The target is a DUF3168 domain-containing protein from the Terrabacteria group, possibly just one domain of it. The binder is an antibody Fv.

Target sequence: MILDDIKSFIVQNALADESVIKYDYDSAKGEDLLLLTLCDNIPCDLAMRSRVRITVKFSDLKLTRDTCFALYNLLFPEDNFQKAIVVNGKTMHIKLNQGPYFADKDPSKRHGYVLDITVTYNR

Starting Fv: VH: EVHLQQSGPELVKPGASVKMSCKTSGYTFELYSMHWMKQSHGKSLEWIGGIFPKNGEITYNQKFKVRATLTVGRSSSTAYMDLRSLTSEDSAVYYCVRARGLDIGIFDVWGAGTTVTVSS VL: DIVLTQSPGSLTVSLGQRATISCRASESLYSRFFDDLHWYQQKPGQSPKLLIYRASTLAFGIPARFNGSGSGTDFALTINPVEADDVATYFCQQGSKSPATFGGGTKLEIK

Predicted complex (target, then binder):
């Protein structure tokens, strides 16, 4: 599952503990959250193309922003949008769709930053 | 709850080897690197090295590289350190420590330590 | 290797006072968008416990009376107010460059 590989990348780059990383919907009930949402998943020949929204919602706004931007800079070093990354032996080609950007505050009053990407990888 | 259970104390003679274990629970073992620290009585901590369980990659402190061997048992979620050619200067408490991140990382969960005593 | 110099070596304070512990690095610890300086508490007879990571972020379950500050080469741990449970040795540690290195420790005692 592609979300597992993205989670591994996040933990392996010391951006968040696995306990705050959740899939698909906000189950954190106001606690710190890094949410991975699979927005689209399309087979393309021998590959998959997955659209993933990464939402960081920590109680500390500075940490929320810094985490999201650190992730952006790790995925797109020196603004190179075509560089592949390797996680757990899987090569992933990452394209930026949108972000990092500030998201509207939710009922828990956590501030959110969003990074929206497309990941292409072999099935 | 994340827990690191270290093996019991060791009393050994100079020149011997010791292999200590660190059994983990409460987290996904393969997502985090495991590190080992030495603390001699009344002194600060020294980093020995770290191993990433998923692929077996190891980074050693050069000071310990010749005498230390780090391994993991992935199916048992257990990390091991083998320390060879012991001298009295190796008498210390040895900690296993979970880290977030590759390379060094952030040492967020510590075992209780294994005391090694080297005596003639 | 990066050398971390802690001061003071020991510190005696009264309950309710502020304690400040300094850590100075031999080179900048700014790496990968963070200052890779971490603080640990070691109570007598116990293993170390992570207090603060990346200079200023409180670890899970650590009370807000612990505060980390600084950047680059100069960092501080502040405990305010000091409580009886804070009797321990405190270590800074850098994760910026291999090998990981620790400061010499600061022993906190209560009058």

Antibody residues carry H: for the heavy chain or L: for the light, numbered sequentially along each chain, and target residues have no prefix. The site takes in helical residues from D4 to Q12, a loop from A14 to D17, the adjoining E18, a second helical surface from K62 to L74, and the loop residues D60 and N88.

Every structure and outcome here comes from a model, with no experiment behind it. Each variant is compared with the template, the best design so far, which to begin with is the starting Fv.

## H:Y27→N

With H:Y27→N, predicted binding is much weaker. This CDR-H1 tyrosine only grazes E18, and the model cannot place the variant with confidence. So slight a contact hardly explains the loss, though the ring may help hold the loop in shape.

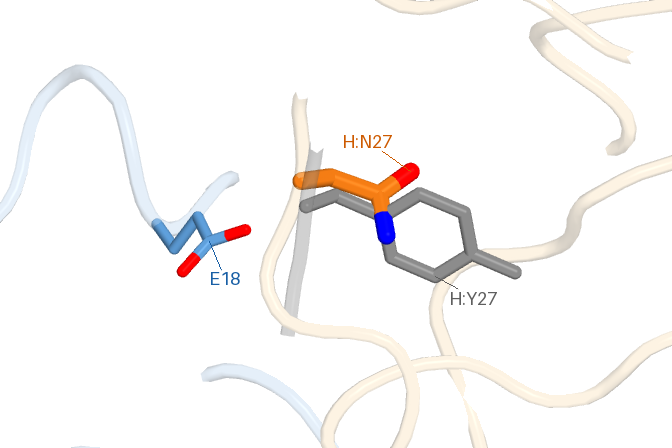
H:Y27→N beside E18, with the old side chain gray, the new one orange and target residues blue. These views use one predicted model apiece and draw its polar contacts as dashes; the text follows the consensus of the predictions, so the two can differ.

## H:L31→K + H:R100→L

Computed binding goes down sharply for H:L31→K + H:R100→L. In the template, H:L31 of CDR-H1 rests against S8 and E18, while H:R100 of CDR-H3 lies against A14 and D17. The pair adds a positive charge at one position and removes it at the other. No reliable complex emerges, and we cannot separate their effects.

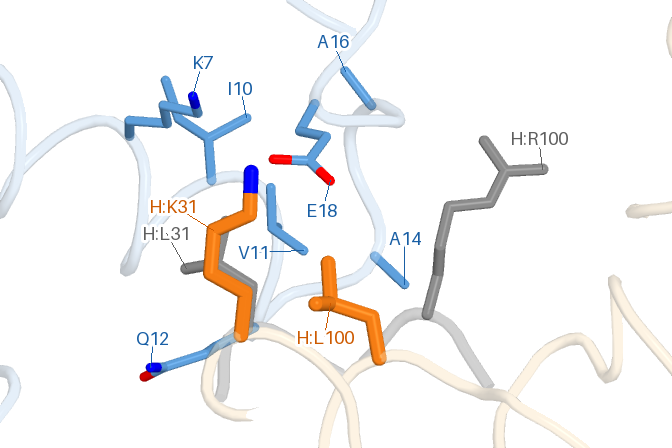
H:L31→K + H:R100→L laid onto the template's pose, near K7, V11, A14, A16 and E18.

## H:Y32→L

H:Y32→L makes the Fv far less likely to bind, by the model. This CDR-H1 tyrosine sits against V11 and E18, and hydrogen-bonds to D17 and the E18 backbone. Leucine is hydrophobic but has no hydroxyl to offer, which may be why the binding mode becomes uncertain.

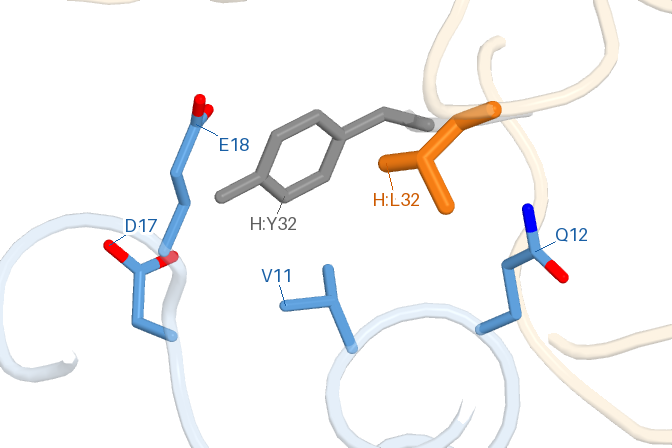
H:Y32→L with V11, Q12, D17 and E18.

## H:L102→N

Predicted binding is about the same after H:L102→N. Both residues lean on Q12 from CDR-H3 and form a backbone-to-backbone hydrogen bond with it. That bond needs no particular side chain, which probably explains the tolerance. The template stays as it is.

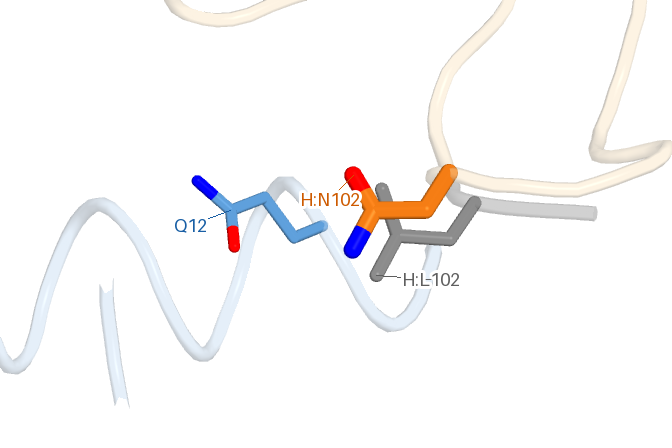
H:L102→N next to Q12.

## H:K54→Q + L:R54→F

For H:K54→Q + L:R54→F, computed binding drops steeply. H:K54 in CDR-H2 touches N88, and L:R54 in CDR-L2 both touches A14 and hydrogen-bonds to its backbone. Phenylalanine cannot make that bond, but the variant has no dependable pose, and either substitution could be responsible.

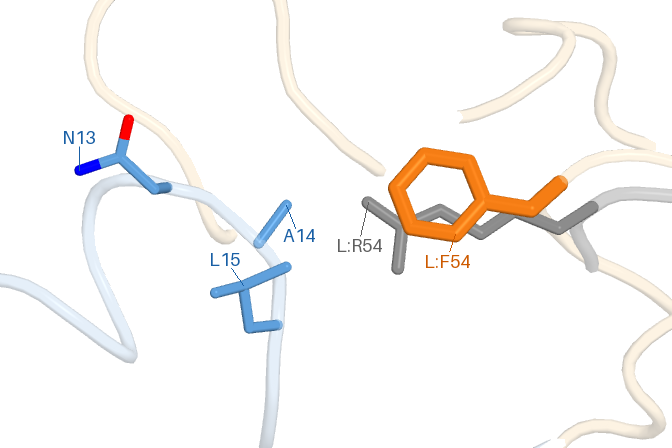
The L:R54→F substitution beside N13, A14 and L15.

## H:L31→F

H:L31→F leaves predicted binding far weaker. A rigid aromatic ring replaces the leucine that meets S8 and E18, and the model no longer settles on an arrangement. The ring may fit poorly, but there are no new contacts to tell us.

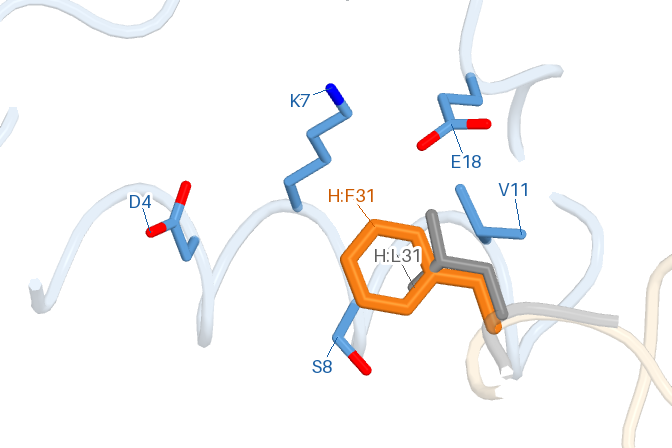
H:L31→F among D4, K7, S8, V11 and E18.

## H:L102→R

By the model, H:L102→R is more likely to bind. Arginine keeps the backbone hydrogen bond with Q12 and loses the leucine's packing there, so the contacts do not account for the gain. A positive charge might suit this rather acidic target. This variant becomes the template.

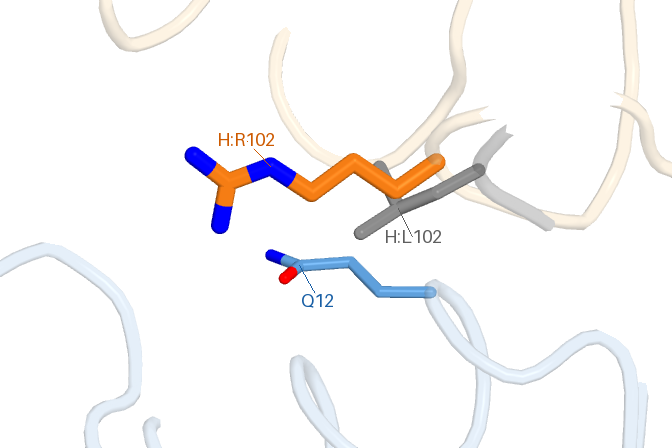
H:L102→R next to Q12.

## H:Y32→G + H:G101→N

Computed binding falls a long way with H:Y32→G + H:G101→N, and the pose is unresolved. Glycine at H:32 removes the ring and hydroxyl that engage V11, D17 and E18. Asparagine adds a side chain where H:G101 in CDR-H3 bonds backbone to backbone with V11. Either could do harm.

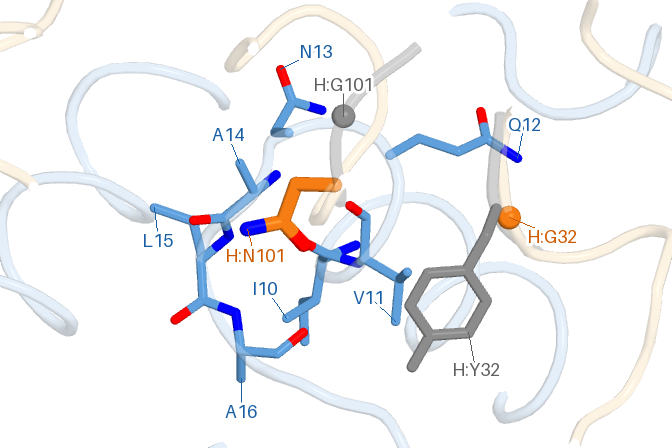
H:Y32→G + H:G101→N laid onto the template's pose, alongside target residues I10 to A16.

## H:Y32→R

With H:Y32→R, the Fv is much less likely to bind in the model, which finds no convincing placement. Arginine might seem a natural partner for D17 and E18, yet it fares badly, as leucine does. The position seems to need tyrosine's combination of a flat ring against V11 and a well-placed hydroxyl.

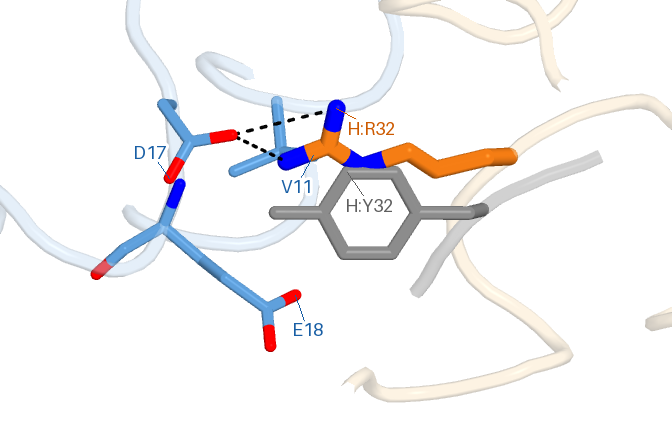
H:Y32→R with V11, D17 and E18.

## H:G101→Q

Predicted binding is weaker for H:G101→Q. Glutamine reaches A14, but the backbone bond to V11 disappears. H:R100 also loses touch with D17, and H:I106 with A14. I read this as a side chain disturbing a closely fitted stretch of CDR-H3.

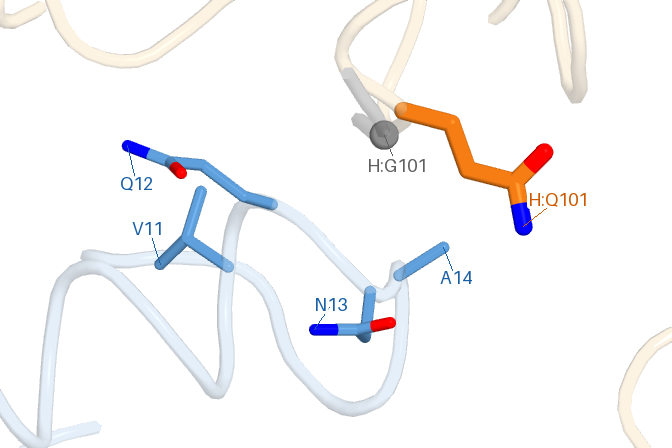
H:G101→Q beside V11, Q12, N13 and A14.

## L:R54→L

L:R54→L sends computed binding far down, and the complex cannot be modelled reliably. Like phenylalanine earlier, leucine has no side-chain donor for the A14 backbone, which suggests that this hydrogen bond matters. We also see that replacing L:R54 is costly even with H:K54 intact.

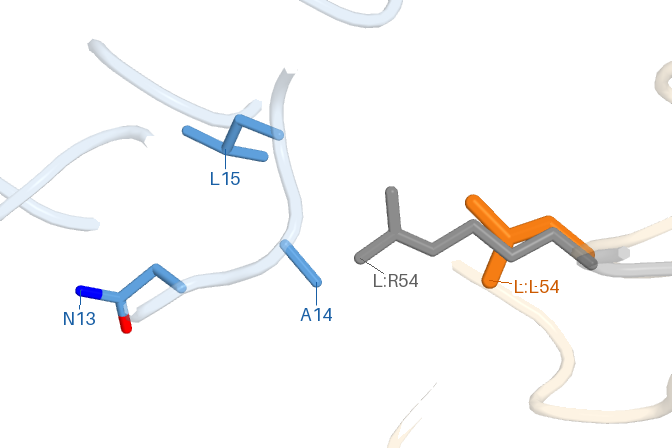
L:R54→L beside N13, A14 and L15.

## H:R100→L

Predicted binding is stronger with H:R100→L. Arginine touches A14 and D17 without forming a salt bridge, whereas leucine nestles against V11, A14 and A16, a nonpolar patch that plausibly suits it better. H:R102 gains contact with Q12, and H:I106 loses A14.

The result points to H:L31→K as the trouble in the earlier pair, although that template lacked H:R102. We carry H:L100 forward.

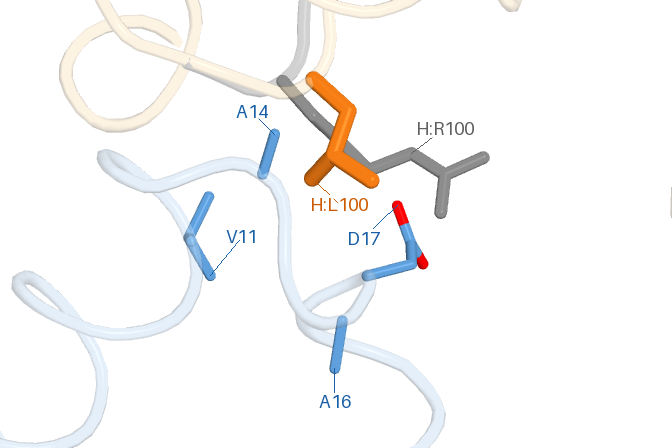
H:R100→L with V11, A14, A16 and D17.

## H:T28→A

H:T28→A is far less likely to bind, according to the model. The CDR-H1 threonine hydrogen-bonds to E18 through both backbone and side chain. Alanine keeps only the backbone bond, and H:L100 slips away from V11. The small hydroxyl appears to be an important anchor.

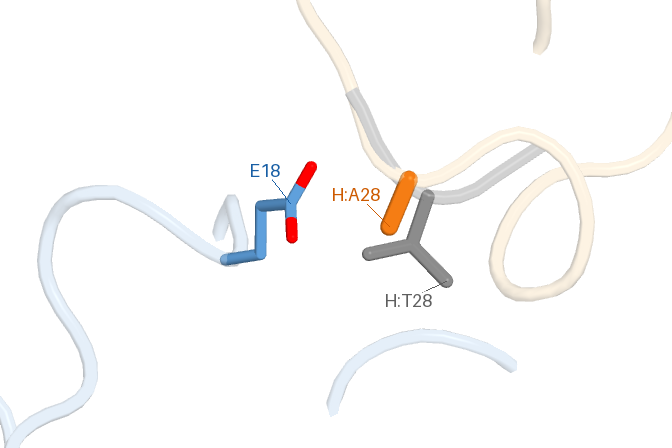
H:T28→A next to E18.

## H:L31→W + L:T57→F

Computed binding goes up with H:L31→W + L:T57→F. Tryptophan retains S8 and E18 and extends to K7 and V11. In CDR-L2, threonine touches only L63, while phenylalanine also spreads over D60 and K62. Elsewhere, H:K54 gains a hydrogen bond to N88 and L:F34 meets D66, but H:L100 loses V11 and A16, and H:G101 loses its bond to V11.

The larger rings may help by covering more surface. Neither is tested alone, however, and phenylalanine's poor showing at H:31 warns that aromatic bulk is not enough. Both substitutions enter the template.

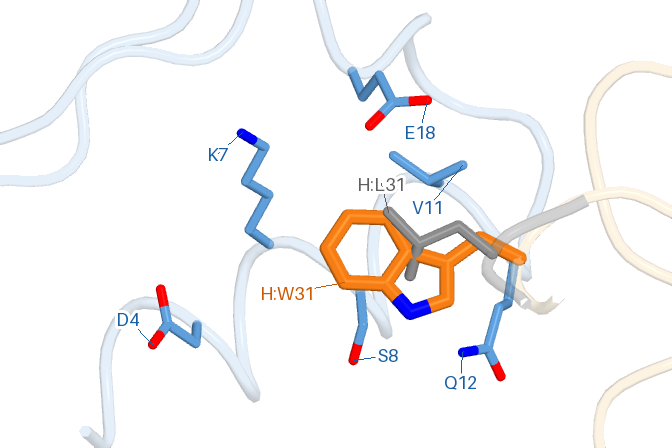
The H:L31→W substitution among D4, K7, S8, V11, Q12 and E18.

## What the target wants

The best design combines H:L31→W + H:R100→L + H:L102→R + L:T57→F. Its predicted binding is much stronger than that of the starting Fv, and its interface is modelled with confidence.

Final Fv: VH: EVHLQQSGPELVKPGASVKMSCKTSGYTFEWYSMHWMKQSHGKSLEWIGGIFPKNGEITYNQKFKVRATLTVGRSSSTAYMDLRSLTSEDSAVYYCVRALGRDIGIFDVWGAGTTVTVSS VL: DIVLTQSPGSLTVSLGQRATISCRASESLYSRFFDDLHWYQQKPGQSPKLLIYRASFLAFGIPARFNGSGSGTDFALTINPVEADDVATYFCQQGSKSPATFGGGTKLEIK

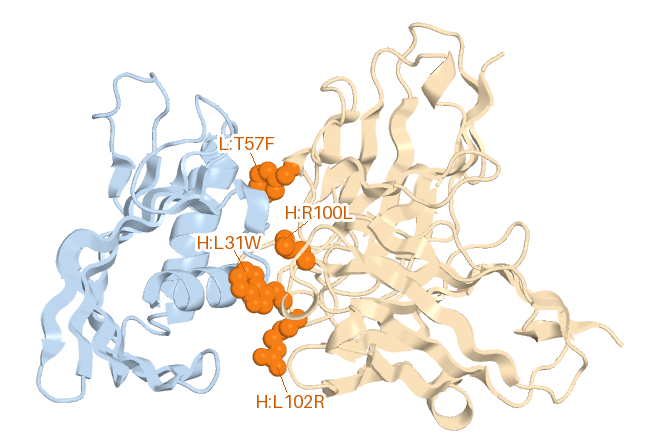
The whole final complex, with the target pale blue, the binder pale orange and the substituted side chains as orange spheres.

The predictions favor precise hydrogen bonding along the stretch from A14 to E18: threonine at H:28 for E18, tyrosine at H:32 for D17 and E18, and arginine at L:54 for the A14 backbone. In CDR-H3, they favor nonpolar leucine at H:100 against A14, glycine at H:101, and arginine at H:102, whose backbone bonds to Q12. Tryptophan at H:31 and phenylalanine at L:57 are favored as a pair, covering the helical surfaces.

The salt bridge from H:R98 to D17 persists, as do the aromatic contacts of H:F52 with Q12 and of L:F33 and L:F34 with A70, though no variant probes them. Also untested is H:D108, whose negative charge lies close to that of D17.

The model argues against removing the hydrogen-bonding side chains at H:28, H:32 and L:54, crowding H:101, or putting asparagine at H:27 or phenylalanine at H:31. Nor does it reward positive charge merely for being near acidic residues: arginine does worse than tyrosine at H:32 and worse than leucine at H:100.